User: The target is a bacterial DUF4375 domain-containing protein.

Target sequence: MAETGRLSPKTVVVLRLIADGQGYGQIVDGHPSITYLDIFAAAREALELNEAPSDYQQRLVAIKAEFPMAYEPWSAEDDEHLQAMHAAEDSMAEMVETFQRQPSAIRSRLSKLGLS

Starting binder: SSEEDFDRYEAQLSSTDKKILLIQFRAFIEGVSEGAFTDEEMYEQAEFLRSRFNRMLDRPDSEDISPEERAILEKMLEQVEDIMQDYFGQ

Advisor: Every structure and binding effect described here is predicted by computation, not measured.

User: The first design combines R52->N, L57->V, D58->P and R59->D. Of these binder residues, only R52 holds steady contacts, lying against target L47 and forming a salt bridge with E51. How does it fare?

Advisor: It ranks lower than the start. N52 only grazes L47, and the binder shifts. Losing the salt bridge may contribute, as may proline straining a helix.

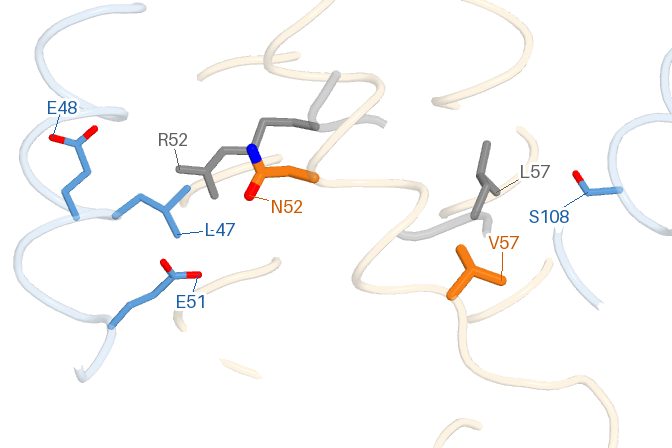
R52->N and L57->V near target L47, E48 and E51, with old side chains gray, new ones orange and target residues blue. The close-ups each come from a single predicted structure, whose polar contacts are dashed; the discussion ignores those that don't recur across predictions.

User: What about E34->A with Q45->M? E34 touches target Y36, and Q45 touches target L37 and F40.

Advisor: The modelled interface improves, making this the baseline. Both positions keep their partners, though binder R55 loses its salt bridge to target E51. Less polar side chains plausibly suit these hydrophobic neighbors, but neither mutation is isolated.

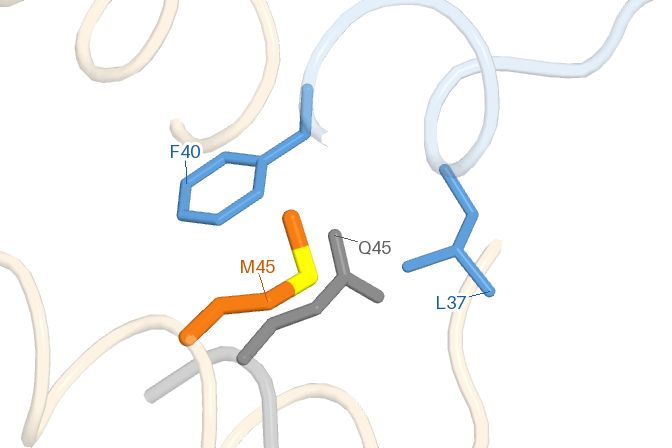
Q45->M beside target L37 and F40.

User: And L13->K, at a loop position without steady target contact?

Advisor: It ranks far worse. K13 brushes target N50, while binder I23 loses target Y24 and binder Q24 loses a hydrogen bond to target F40's backbone. Other contacts form, however, and the size of the drop is unexplained.

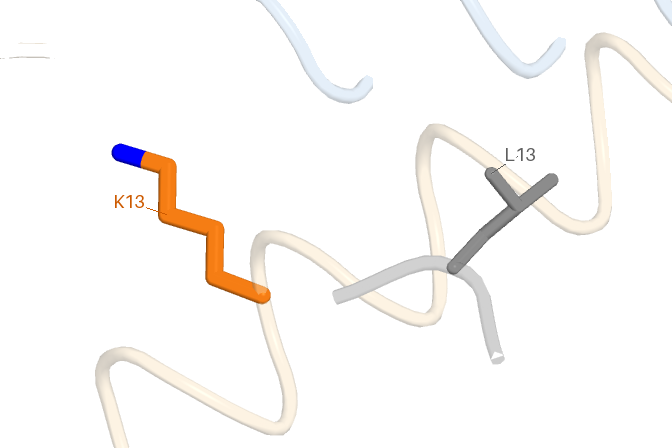
L13->K, with no target residue close enough to draw.

User: Next is I20->L, in the second helix. I20 sits against target A43, A46 and L47.

Advisor: This outperforms the baseline in silico and replaces it. L20 touches A46 and L47 but not A43. Leucine's shape or stronger helix preference may be responsible.

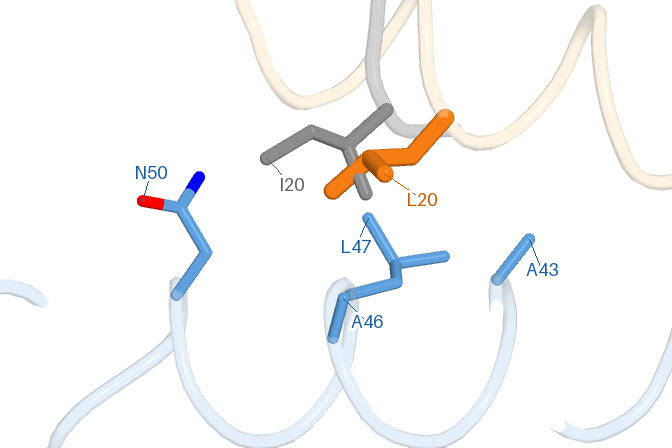
I20->L among target A43, A46, L47 and N50.

User: Binder D17 lies near the like-charged target E51. What does D17->K do?

Advisor: The ranking hardly moves, so D17 stays. K17 forms a salt bridge with E51 and touches target L47, but an exposed ion pair may add little in water.

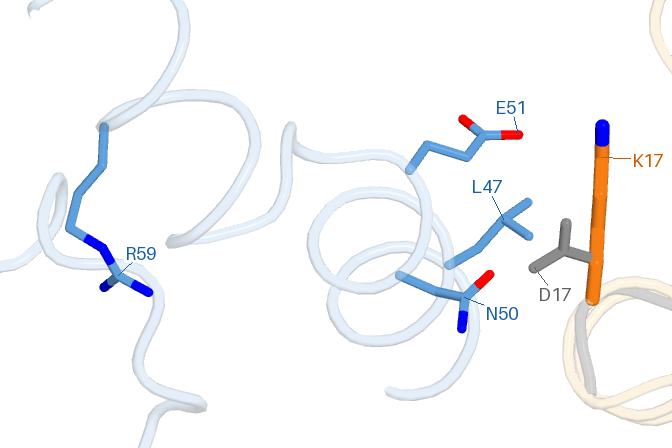
D17->K near target L47, N50 and E51.

User: How about D17->L, E41->D, M45->K and D58->L? D17 neighbors target E51, E41 touches L37, M45 touches L37 and F40, and D58 has a backbone hydrogen bond with target S104.

Advisor: The combination underperforms in silico. L17 reaches L47 and D41 keeps L37, but K45 retains only F40, the S104 bond disappears and the binder moves. A charge beside that hydrophobic patch is one possible cause.

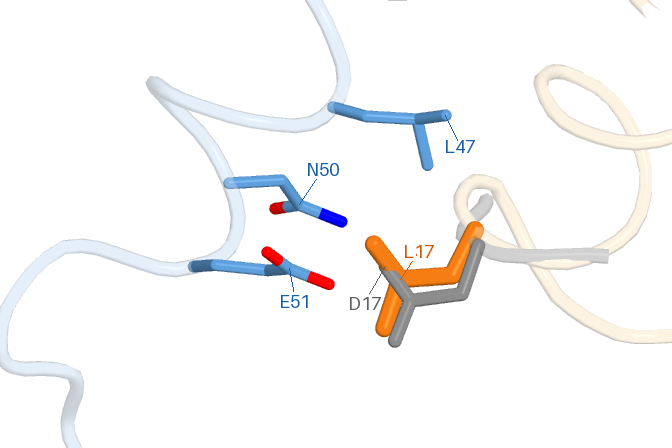
D17->L near target L47, N50 and E51.

User: What does L13->K do now that the binder carries L20? L13 still has no steady partner.

Advisor: It is predicted to be tolerated, though it is not kept. K13 touches target N50 and hydrogen-bonds to its backbone, while binder I23 again loses target Y24. The earlier penalty seems to depend on context.

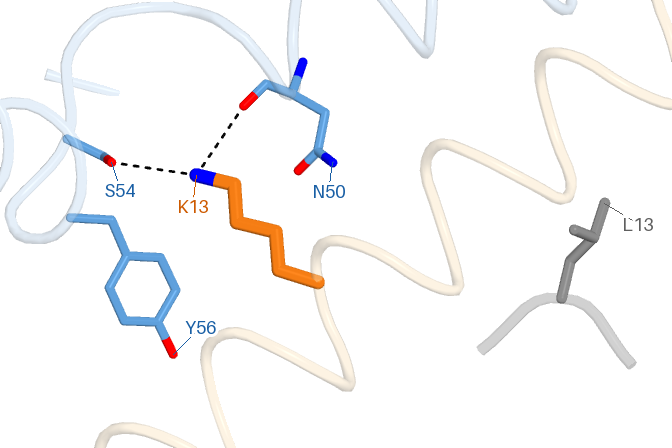
L13->K near target N50, S54 and Y56.

User: Consider T16->I, I23->V, E30->W and E41->N. On the target, T16 grazes N50, I23 meets I18, Y24 and A43, E30 touches Y36, and E41 touches L37.

Advisor: The modelled interface deteriorates sharply. I16 still only grazes N50 and W30 adds Y24, but V23 loses I18 and N41 scarcely reaches L37. Shorter side chains may leave gaps, or tryptophan may crowd its neighbors.

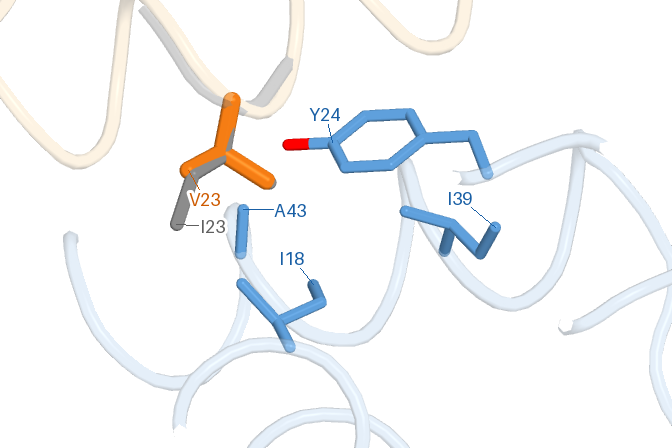
I23->V among target I18, Y24, I39 and A43.

User: And E30->V with M45->W? E30 rests on target Y36, and M45 on target L37 and F40.

Advisor: The pair is predicted to be severely damaging. No reliable placement of the binder emerges, so its contacts cannot be read. Tryptophan could be too bulky, and valine is a poorer helix former.

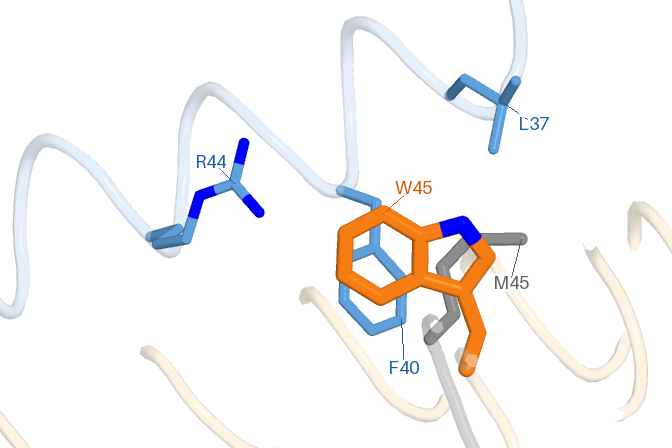
M45->W beside target L37, F40 and R44.

User: What of F6->Y, in the first helix? F6 has no lasting target contact.

Advisor: It ranks level with the baseline and is left out. Y6 finds no partner either, so its hydroxyl presumably matters little.

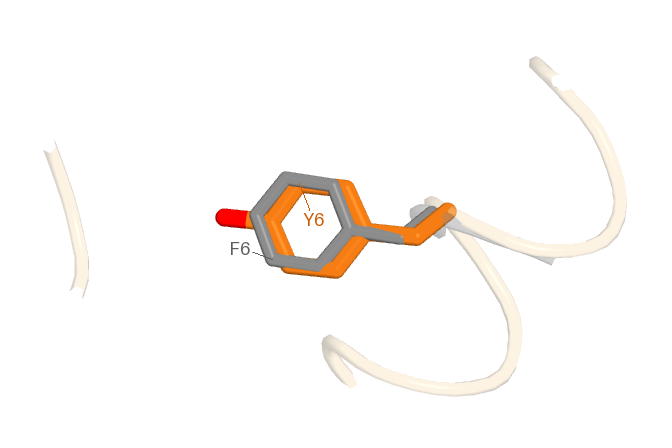
F6->Y, with no target residue within drawing range.

User: Now take Q24->M and A27->L. Q24 contacts target F40, A43 and R44, and A27 contacts target Y24, I39 and F40.

Advisor: This design ranks much lower. M24 adds target L47 and L27 adds Y36, but binder I23 loses target I18 and Y24. Leucine may overfill alanine's space and push the helix away, though the mutations come together.

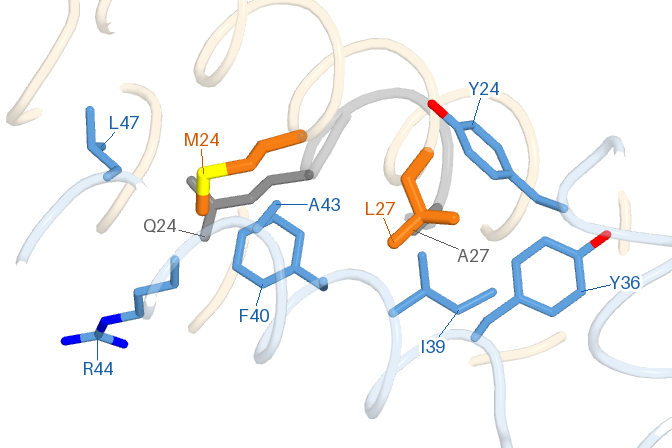
Q24->M and A27->L against target Y24, Y36, I39, F40, A43, R44 and L47.

User: How do L49->G and R52->L fare? L49 touches target F40, while R52 touches L47 and pairs with E51.

Advisor: They rank worse. G49 has no steady contact, L52 merely brushes target Y56, and in the shifted binder F48 also leaves F40. Lost packing, the missing salt bridge and glycine's flexibility could all contribute.

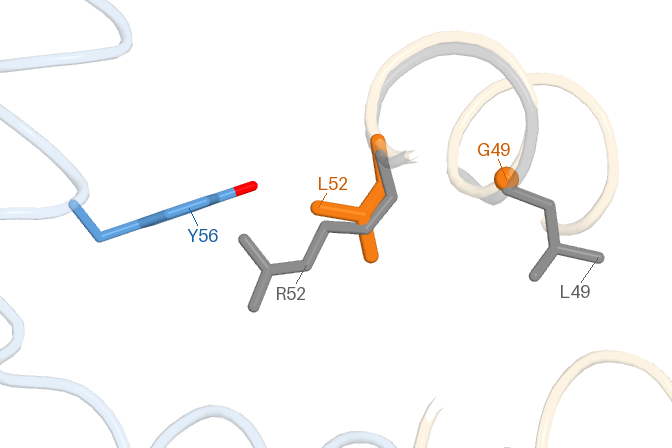
R52->L and L49->G, with target Y56.

User: What about Q24->M, A34->M, L49->M and D58->A? On the target, Q24 touches F40, A43 and R44, A34 touches Y36, L49 touches F40, and D58 has its backbone hydrogen bond with S104.

Advisor: The set is predicted to be advantageous and becomes the baseline. The methionines keep those partners, M24 adds target L47, and A58 loses S104. Binder L20 regains target A43 and binder L21 reaches L47, while binder F28 and F48 leave F40. Flexible hydrophobic side chains may fit this surface well, though no single mutation earns the credit. M24's presence here points to L27 as the earlier problem.

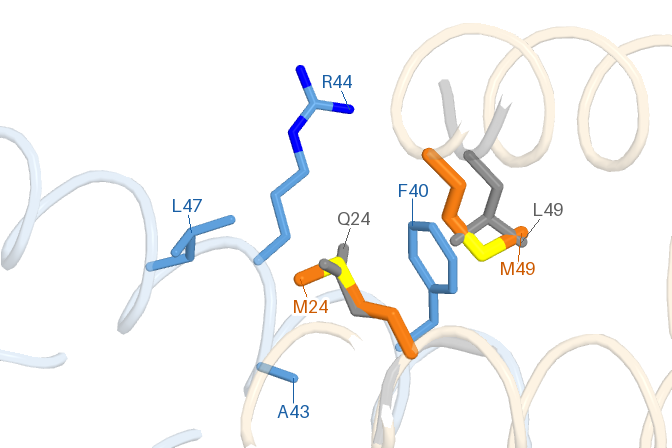
Q24->M and L49->M beside target F40, A43, R44 and L47.

User: Binder M34 and A36 both touch target Y36. What happens with M34->F and A36->G?

Advisor: The ranking is essentially unchanged, and the baseline stands. F34 keeps the tyrosine contact and G36 loses it. Either both matter little or their effects cancel.

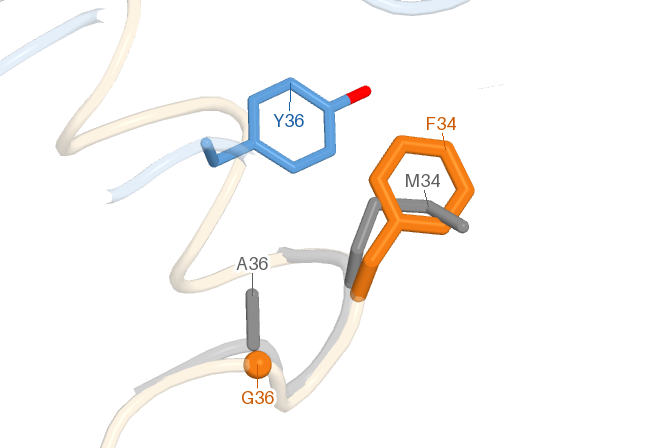
M34->F and A36->G beside target Y36.

User: And L20->A, I23->V, F37->W and M45->Q? On the target, L20 meets A43, A46 and L47; I23 meets I18, Y24 and A43; F37 meets Y36 and L37; and M45 meets L37 and F40.

Advisor: The modelled interface deteriorates. W37 keeps its partners, but A20 retains only L47, V23 again loses I18, and Q45 retains only F40. Thinner hydrophobic packing is the likely cost.

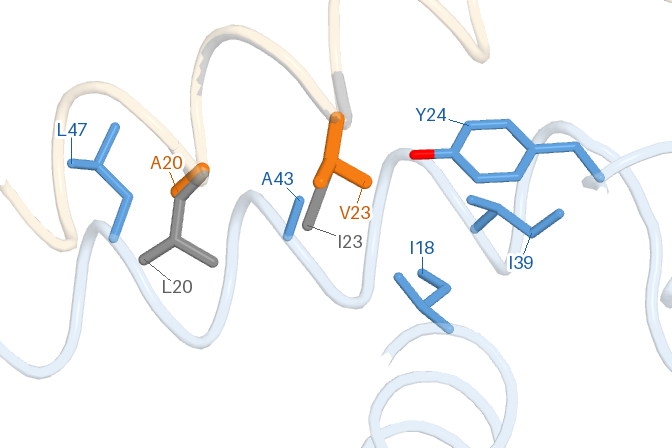
I23->V and L20->A near target I18, Y24, I39, A43 and L47.

User: How about M45->Q with R52->K? M45 lies against target L37 and F40, and R52 touches target L47 and forms the E51 salt bridge.

Advisor: The pair is predicted to be tolerated but is not adopted. Although the binder shifts, Q45 keeps both partners and K52 keeps L47 and the salt bridge. This suggests that lysine can stand in for arginine and that M45 is not essential.

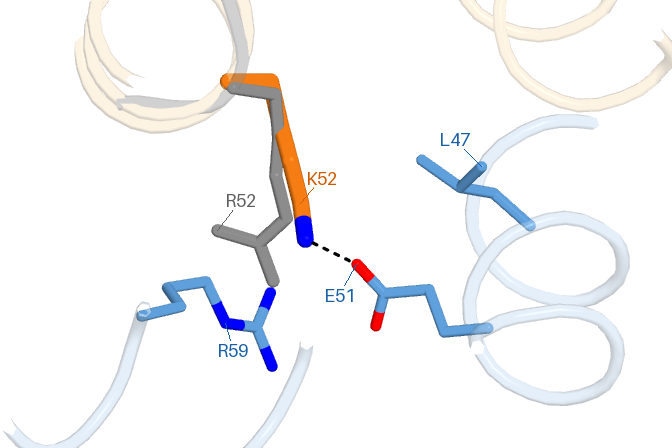
R52->K near target L47, E51 and R59.

User: Which design is best overall, and what does this target want?

Advisor: The best carries I20->L, Q24->M, E34->M, Q45->M, L49->M and D58->A. It ranks far higher than the start, with a confidently predicted interface.

Final binder: SSEEDFDRYEAQLSSTDKKLLLIMFRAFIEGVSMGAFTDEEMYEMAEFMRSRFNRMLARPDSEDISPEERAILEKMLEQVEDIMQDYFGQ

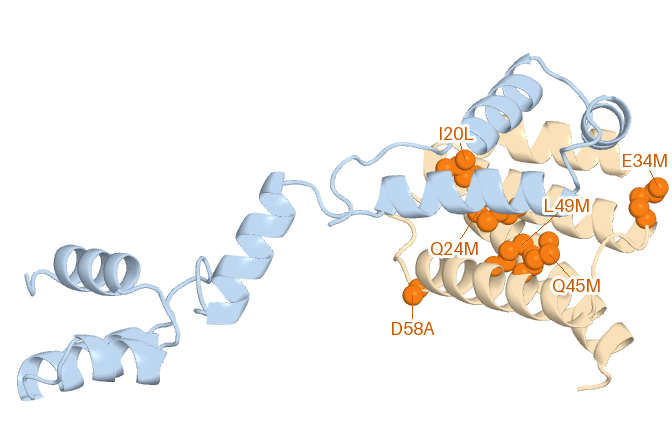
The final complex, with the target pale blue, the binder pale orange and side chains that differ from the start as orange spheres.

The predictions favor hydrophobic packing from the binder's second and third helices. Leucine at 20 meets target A43, A46 and L47, isoleucine at 23 reaches target I18 and Y24, and a small alanine at 27 fits against target Y24, I39 and F40. Methionines at 24 and 49 cover target F40, with methionine or glutamine at 45 spanning L37 and F40. Target Y36 accepts methionine or phenylalanine at binder 34, alongside binder E30 and F37. Position 52 appears to need a long, positive side chain for target E51.

The predictions argue against shrinking binder positions 20 or 23, enlarging 27, putting valine or tryptophan at 30, putting lysine or tryptophan at 45, placing proline or glycine in the third helix, or removing the charge at 52. Each warning is an inference from designs carrying several mutations.